# A nanobody against the helical face of a response regulator

An exposed isoleucine stands out on the last helix of this target, offering a binder a nonpolar surface with leucine, valine and methionine close by and acidic residues along one edge. The target is the receiver domain of a Candidatus Brocadiales response regulator, a protein consisting of a CheY-like receiver domain and a winged-helix DNA-binding domain. The binder is a 117-residue nanobody.

Target sequence: MNTILVVDDNTNICYMMKHYLEEMKYDVITSHSGMDALEKVKNLKPDVMLLDIVMTGMGGLEVLRRVRLFDKDIGIIMISGLLDNTFSKTAFENGADEYITKPFDLDHLHECILVDLIMRSKQ

Starting nanobody: QLQLVESGGGLVQAGGSLRLSCTASGSELSMGWFRQGPGKEREFVAVIKKNESRQYYVDSVKGRFTISRDNAKNTLYLQMNSLKSEDTAVYYCAAIRYKNGEVQRYWGKGTRVTVSS

Here is the predicted structure of the unmutated complex.
């Protein structure tokens, strides 16, 4: 069973993504803040994190940076509103596997998750 | 039942090239290559999305190896250039798909690559 952590301070987006991914038979953990997300990565070791960039308090790029200090194996897919190419470049430089803009195609998101799962199949 | 069959392995001198192939009996796959060196665990080498929009590589092979696919032939390729002795391994084709409510992972039997110094 594959575990996905969804991080977004918008609870409606978290519930929508959780519902979709649970119908696809993933175990889903949600987080609404950067600090909570860091604790959940440390304690629950999800396989993939879906991480919104714009959040109140600690933003997603800072969460990405901090996670990569202690977990090199988790797959990280960044999710963003309207786009600035500077944000995507920074995300990839800090160890994100993918960058997806809102609105996004749920089938495309699922393929990104599958690519991360194959890429992280063993250490 | 999905099957993956690798070919193209062999003995090659350091600095040489090989091209690996993997034929899949199914479709709608994200596919990649892994390798297992002597006395080592299996490690990721490269993966390609099913629509070929993005490829990912382990750092040690970037610039030397190229993953590609031919969806009409259901075939995955790994072009390996500038081979080094540390590239010696059994190379495995891997595939992942989502079907019947499950993530499904598949492995081939492997093809041996030996790089002589």
């Amino acid at each position: 069973m594959n575990t996905i952590l969804v991080v977004d301070d918008n609870t409606n987006i978290c519930y929508m993504m959780k519902h979709y991914l649970e119908e696809m038979k993933y175990d889903v953990i949600t987080s609404h803040s950067g600090m909570d997300a860091l604790e959940k990565v440390k304690n629950l070791k999800p396989d993939v994190m879906l991480l919104d960039i714009v959040m109140t308090g600690m933003g997603g790029l800072e969460v990405l940076r901090r996670v990569r200090l202690f977990d090199k194996d988790i797959g990280i897919i960044m999710i963003s509103g309207l786009l600035d190419n500077t944000f995507s470049k920074t995300a990839f430089e800090n160890g994100a596997d993918e960058y997806i803009t809102k609105p996004f195609d749920l089938d495309h998101l699922h393929e990104c998750i599958l690519v991360d799962l194959i890429m992280r199949s063993k250490q | 039942q999905l099957q993956l069959v690798e070919s193209g392995g062999g003995l090659v001198q350091a600095g040489g090239s090989l091209r690996l192939s993997c034929t899949a009996s199914g479709s709608e796959l994200s596919m990649g290559w892994f390798r297992q060196g002597p006395g080592k665990e299996r490690e990721f080498v490269a993966v390609i999305k099913k629509n070929e929009s993005r490829q990912y590589y382990v750092d040690s092979v970037k610039g030397r190896f190229t993953i590609s696919r031919d969806n009409a032939k259901n075939t995955l390729y790994l072009q390996m250039n500038s081979l080094k002795s540390e590239d010696t391994a059994v190379y495995y084709c891997a595939a992942i798909r989502y079907k019947n409510g499950e993530v499904q992972r598949y492995w081939g039997k492997g093809t041996r690559v030996t790089v002589s110094s």

Every structure and outcome here comes from computation, and none is measured in an experiment. Numbering is sequential along each chain and follows no antibody scheme.

The isoleucine is target I118. In the starting model, binder F34, F44, V47, I96 and V103 cover it and its nonpolar neighbours, while binder K49, K50, R54 and Y56 face the acidic edge formed by target D97, E98 and E111. Each trial mutates the working design, meaning the best variant so far, and is compared with it. Mutations always refer to the binder.

## The CDR3 side of the interface

Trial 1 is R105Q, replacing an arginine that only brushes target N2, L117 and S121. The variant is predicted to bind less tightly than the working design. It has no reliable pose, and the arginine's faint contacts do little to explain the loss.

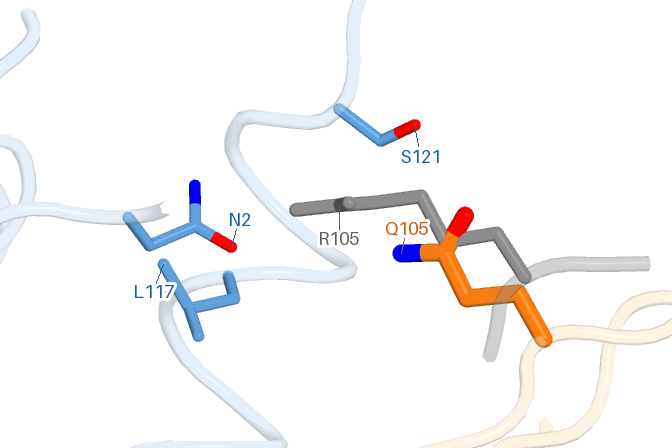
R105Q, with the old side chain in gray, the new one in orange, and target N2, L117 and S121 in blue. Here and below, any dashes link polar atoms that lie close in one sampled model; some don't hold up in repeat predictions, and the text doesn't count them.

Trial 2 is Y98E. The tyrosine lies against target M24 and H110 and hydrogen-bonds to the M24 backbone. According to the structural model, Y98E greatly decreases binding. The complex cannot be placed with confidence, but a shorter, charged side chain is plausibly a poor substitute for a ring that covers surface.

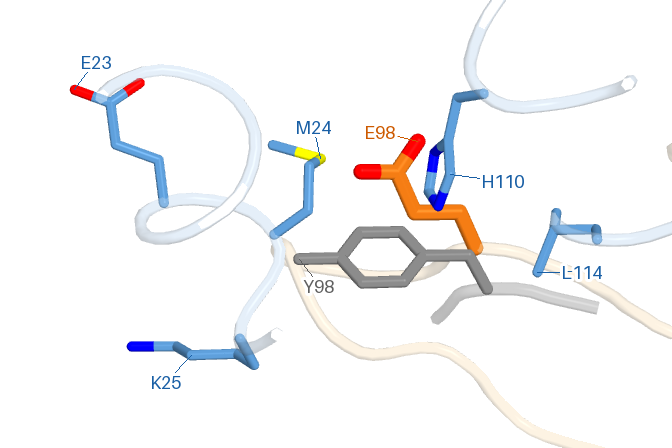
Y98E beside target M24, H110 and L114.

Trial 3 is G32L/R105I. The glycine grazes target I118, and the arginine grazes target N2, L117 and S121. Here is what the pair does: it sharply lowers predicted affinity. No dependable pose emerges. Leucine may crowd a spot that had no side chain, though neither mutation is tested alone.

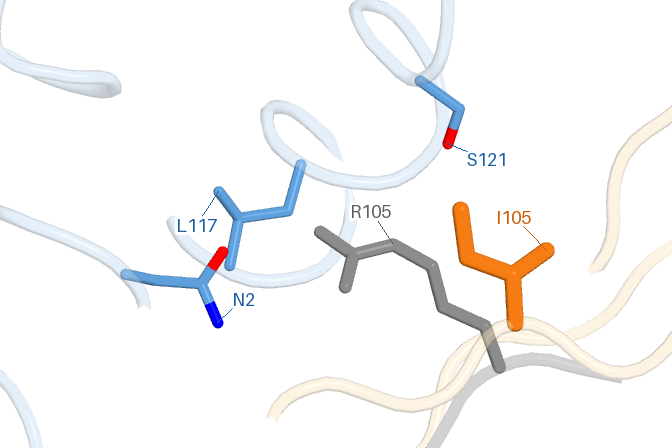
R105I near target N2, L117 and S121, with the variant laid onto the earlier design's pose.

## The helix face and its rim

Trial 4 is S30T, at a serine in marginal contact with target E111, V115 and I118. Introduced into the binder, it gives a much improved predicted affinity, and this variant becomes the working design. T30 rests against target V115 and binder W107 reaches target S121, while binder Y56 loses its hydrogen bond to the target D97 backbone. Threonine keeps the hydroxyl and adds a methyl group, which probably suits this border between polar and nonpolar surface.

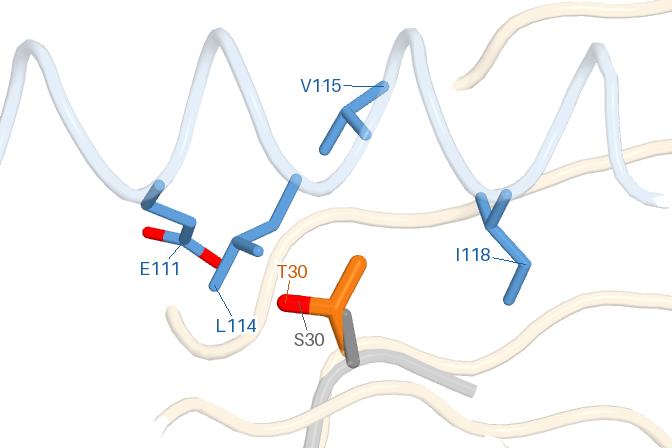
S30T among target E111, L114, V115 and I118.

Trial 5 is K50Y/R105D. K50 lies against target E111 and makes a backbone hydrogen bond with it, and R105 now hydrogen-bonds to target N2. The modelled complex is far weaker than that of the working design. Its geometry is uncertain, so the cause is too. Removing two positive charges and adding a negative one may be costly against a partly acidic site.

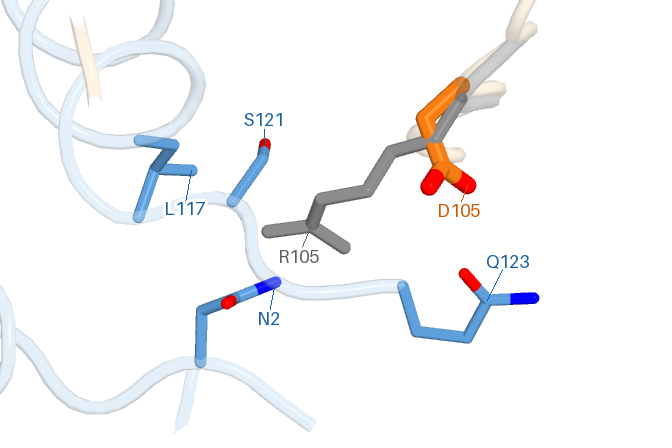
R105D near target N2, L117, S121 and Q123, with the variant laid onto the earlier design's pose.

Trial 6 is R105L, changing the same arginine that bonds to target N2. In the model, binding is essentially unaffected, and the mutation is not kept. L105 leans on target I118. Binder T30 gains a hydrogen bond to target E111 and binder K49 reaches target V115, while binder F34 leaves target S121. The gains and losses appear to balance.

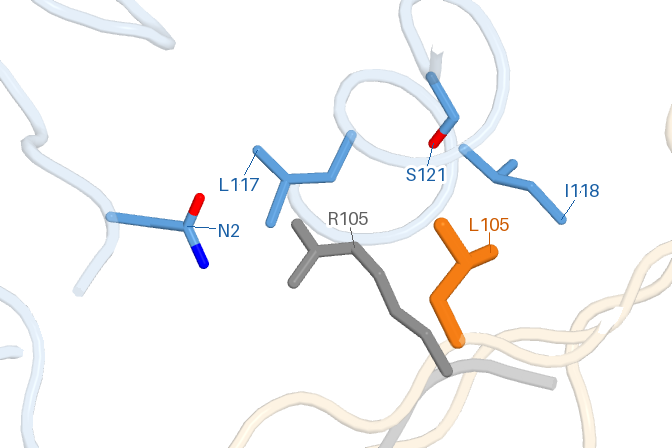
R105L with target N2, L117, I118 and S121.

Trial 7 is R54F. The arginine lies along target E98 and forms a salt bridge with it. The mutation lowers predicted affinity. F54 still touches E98, and binder K49 gains contact with target V115, but a phenyl ring cannot pair with a carboxylate. The charge at position 54 therefore seems to matter.

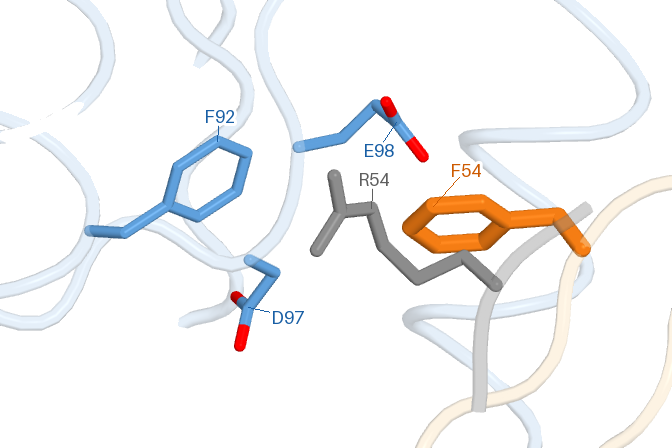
R54F facing target F92, D97 and E98.

Trial 8 is E28G/R105L. E28 has no lasting contact with the target, and R105 bonds to target N2. Computed affinity is roughly conserved, so the working design stands. G28 also makes no steady contact, L105 only skims target I118 and S121, and binder T30 and K49 gain the same contacts as in trial 6. Since R105L alone is also neutral, the side chain at position 28 probably contributes little.

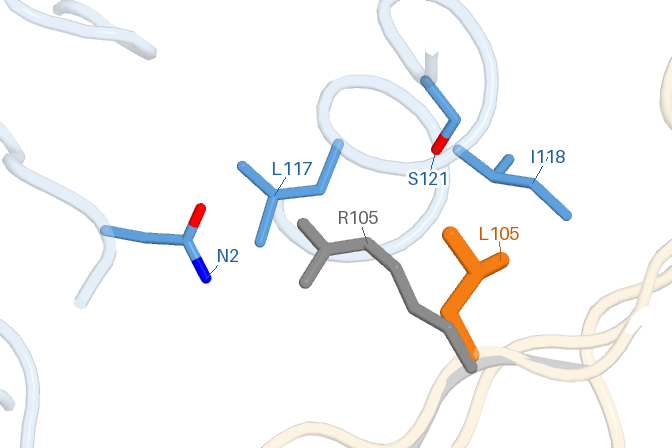
R105L beside target N2, L117, I118 and S121.

## The framework and the acidic edge

Trial 9 is V47K/R54W. V47 sits against target I118 and M119, and R54 pairs with target E98. The variant is predicted to bind far less tightly, and it has no trustworthy pose. Either mutation could be responsible, since one puts a charge on a nonpolar patch and the other removes a salt bridge.

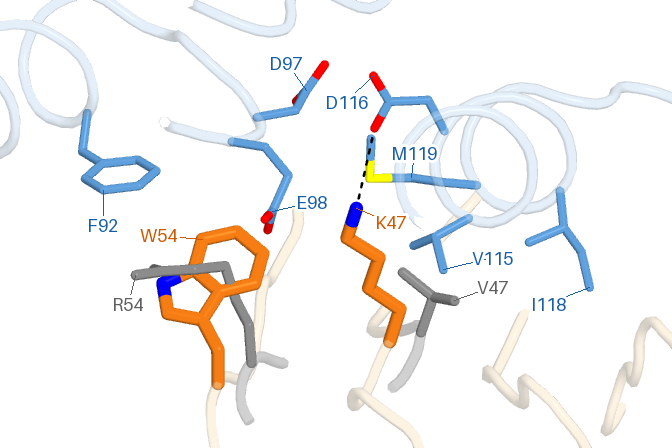
V47K/R54W with target F92, E98, V115, I118 and M119.

Trial 10 is A94W, at an alanine touching target I118. According to the model, it decreases binding. W94 also touches I118, but the pose shifts. Binder T30, F34 and V47 lose their packing against target V115, S121 and I118, respectively. In exchange, binder T30 and Y56 hydrogen-bond to target E111 and the D97 backbone, and binder Y98 meets target D107. The large ring likely displaces neighbours that already fit well.

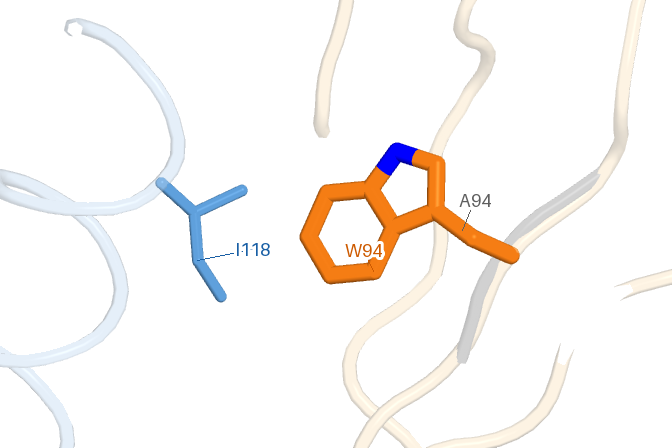
A94W at target I118, with the old binder laid onto the new pose.

Trial 11 is K49L. The lysine forms a salt bridge with target E98, hydrogen-bonds to target H108 and lies against target E111. The mutation raises predicted affinity, making S30T/K49L the working design. L49 nestles against target E111 and V115. Binder T30 moves from V115 to pack against and hydrogen-bond with E111, and binder Y56 regains its bond to the target D97 backbone, although binder F34 and V47 lose target S121 and M119, respectively. A likely reading is that lysine's polar contacts do not repay the cost of stripping water from its charge, whereas leucine is readily buried beside a valine.

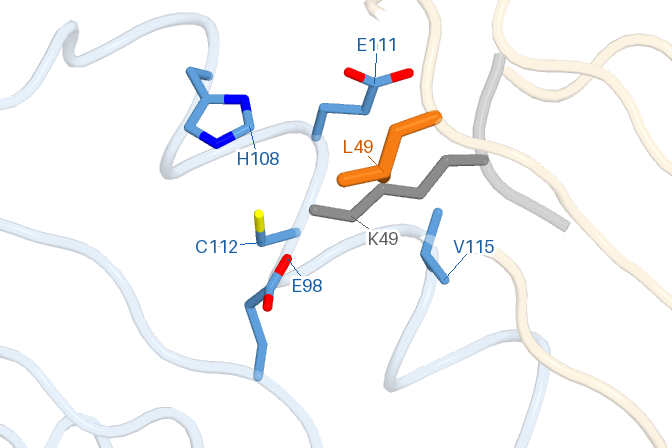
K49L among target E98, H108, E111 and V115.

Trial 12 is V47W/Y56M. V47 now touches target V115. Y56 covers target D97, V115 and M119 and hydrogen-bonds to target E98 and the D97 backbone. Together, the mutations severely compromise modelled affinity. W47 reaches target V115 and I118, and M56 keeps V115 and M119, but the tyrosine's hydrogen bonds vanish. Binder L49 loses V115, and binder Y98 trades target Y26 and L114 for M24. Crowding and lost polar bonds may both contribute.

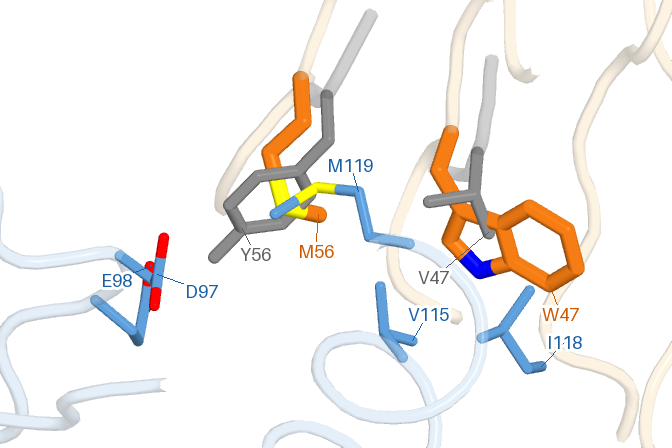
V47W/Y56M with target D97, E98, V115, I118 and M119.

## The loops around target E111 and L114

Trial 13 is K50Y alone, at the lysine lying against target E111. The complex is predicted to be much weaker than with the working design. Y50 retains the backbone hydrogen bond with E111 but not the packing. Binder T30 also stops packing there, and binder Y56 loses its bond to the target D97 backbone. A flexible, positive side chain seems better suited to this acidic surface, which may partly explain trial 5.

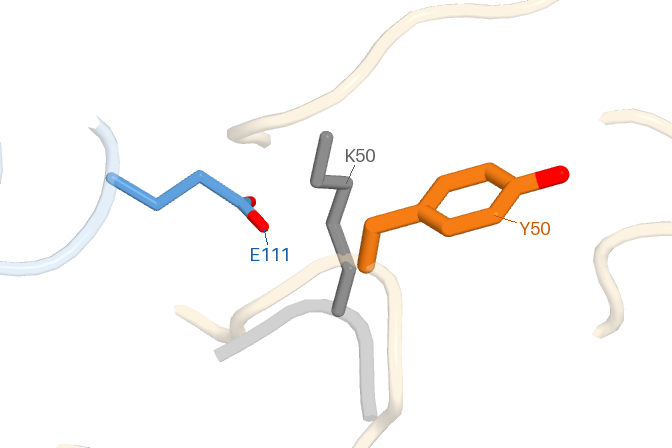
K50Y next to target E111.

Trial 14 is R97L/R105S. R97 scarcely reaches target L114, and R105 now rests on target I118. In the model, the pair decreases binding. L97 remains marginal, and S105 has no stable contact. The cause could be lost packing or lost positive charge, and the two mutations cannot be separated here.

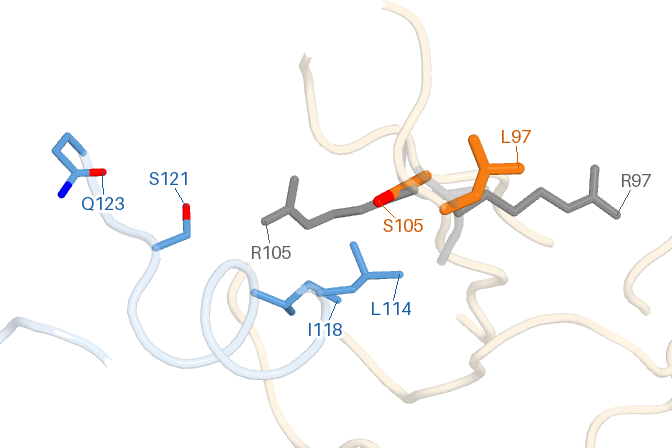
R97L/R105S near target L114, I118, S121 and Q123.

Trial 15 is T30H/R54W. T30 touches and hydrogen-bonds to target E111, while R54 lies on target F92 and pairs with target E98. The pair lowers computed affinity by a wide margin. H30 only brushes target L114 and I118, and W54 settles on target H108 and E111, hydrogen-bonding to the latter. Binder K50 loses E111 and binder I96 loses L114, although binder Y98 and R105 gain bonds to the backbones of target M24 and L117. The rearrangement suggests that new hydrogen bonds need not make up for a disrupted fit.

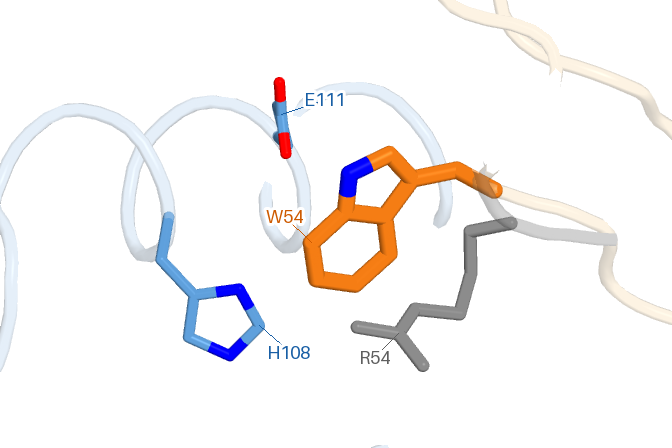
R54W by target H108 and E111, with the old binder laid onto the new pose.

Trial 16 is L49R, replacing the leucine that meets target E111 and V115. Its expected affinity is heavily compromised. R49 recreates the earlier lysine's contacts with target E98, H108 and E111. Several neighbours revert as well: binder T30 shifts its packing back to V115, binder V47 returns to target M119, and binder Y56 loses its bond to the target D97 backbone. Both positive residues rank below leucine despite their salt bridges, which supports a nonpolar preference at position 49.

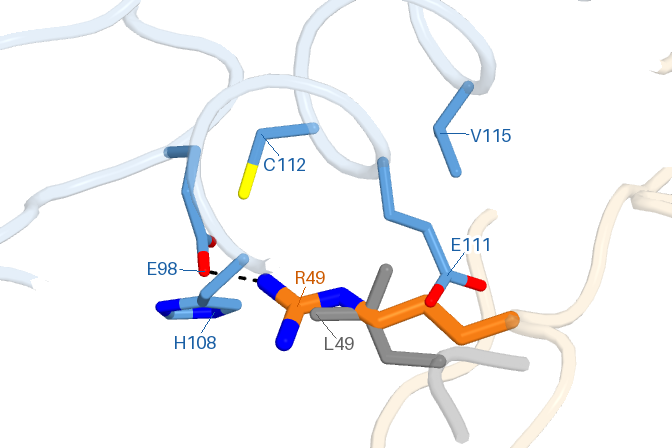
L49R among target E98, H108, E111 and V115.

Trial 17 is R97K/R105K, changing the arginines that graze target L114 and rest on target I118. The variant is predicted to bind more tightly, and both mutations join the working design. K97 still only grazes L114 and K105 has no steady contact, but binder K50 gains a salt bridge with target D107. The benefit may thus be indirect, and neither lysine can be credited alone. Set beside trial 14, this hints that keeping positive charge at these positions matters more than touching I118 from position 105.

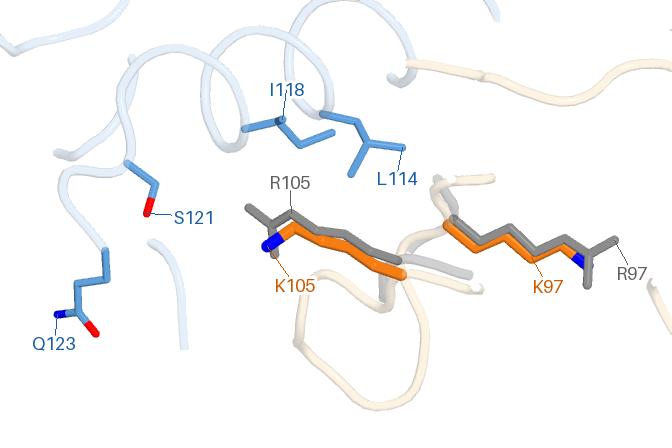
R97K/R105K near target L114, I118, S121 and Q123.

Trial 18 is K50N/K97V. K50 pairs with target D107 and lies against target E111, while K97 skims target L114. According to the model, the pair decreases binding. N50 keeps only the backbone hydrogen bond with E111, V97 stays marginal, and binder R54 adds packing against target E98. The losses at position 50 are a plausible cause, in line with trial 13, though K97V may share in the effect.

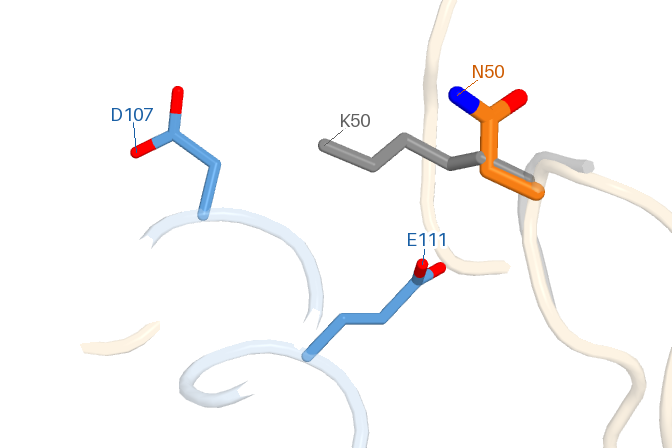
K50N beside target D107 and E111.

## The interface as a whole

The best design of the series is S30T/K49L/R97K/R105K. It has a confidently modelled interface and is predicted to bind far better than the starting nanobody.

Final sequence: QLQLVESGGGLVQAGGSLRLSCTASGSELTMGWFRQGPGKEREFVAVILKNESRQYYVDSVKGRFTISRDNAKNTLYLQMNSLKSEDTAVYYCAAIKYKNGEVQKYWGKGTRVTVSS

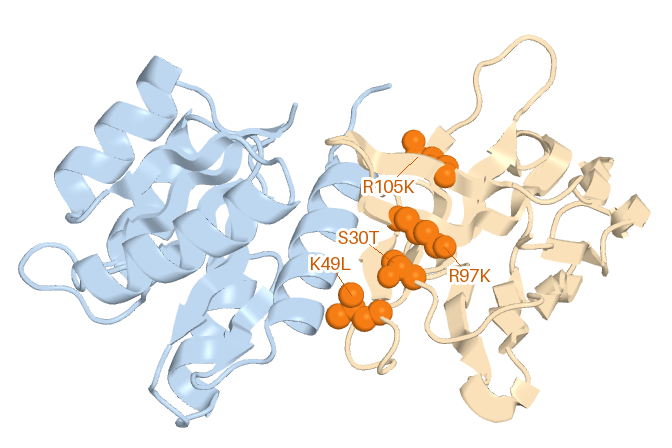
The whole final complex, with the target in pale blue, the binder in pale orange, and side chains that differ from the start as orange spheres.

The predictions favor a nonpolar cover over target L114, V115, L117, I118 and M119, supplied by binder F34, F44, V47, L49, I96 and V103. Where that surface meets target E111, they favor threonine at binder position 30 and leucine at 49. Tyrosines suit the borders: binder Y56 combines packing with a bond to the target D97 backbone, and binder Y98 ends up against target Y26, H110 and L114, bonded to target N2. Along the acidic edge, long positive side chains are preferred, with binder K50 pairing with target D107 and binder R54 with target E98. At the peripheral positions 97 and 105, lysines do best as a pair.

The predictions disfavor positive charge at binder position 49, aromatic replacements at 50 or 54, tryptophan at 94 and glutamate at 98. Leucine at 32, histidine at 30, lysine or tryptophan at 47 and methionine at 56 are also suspect, although each appears only alongside another mutation.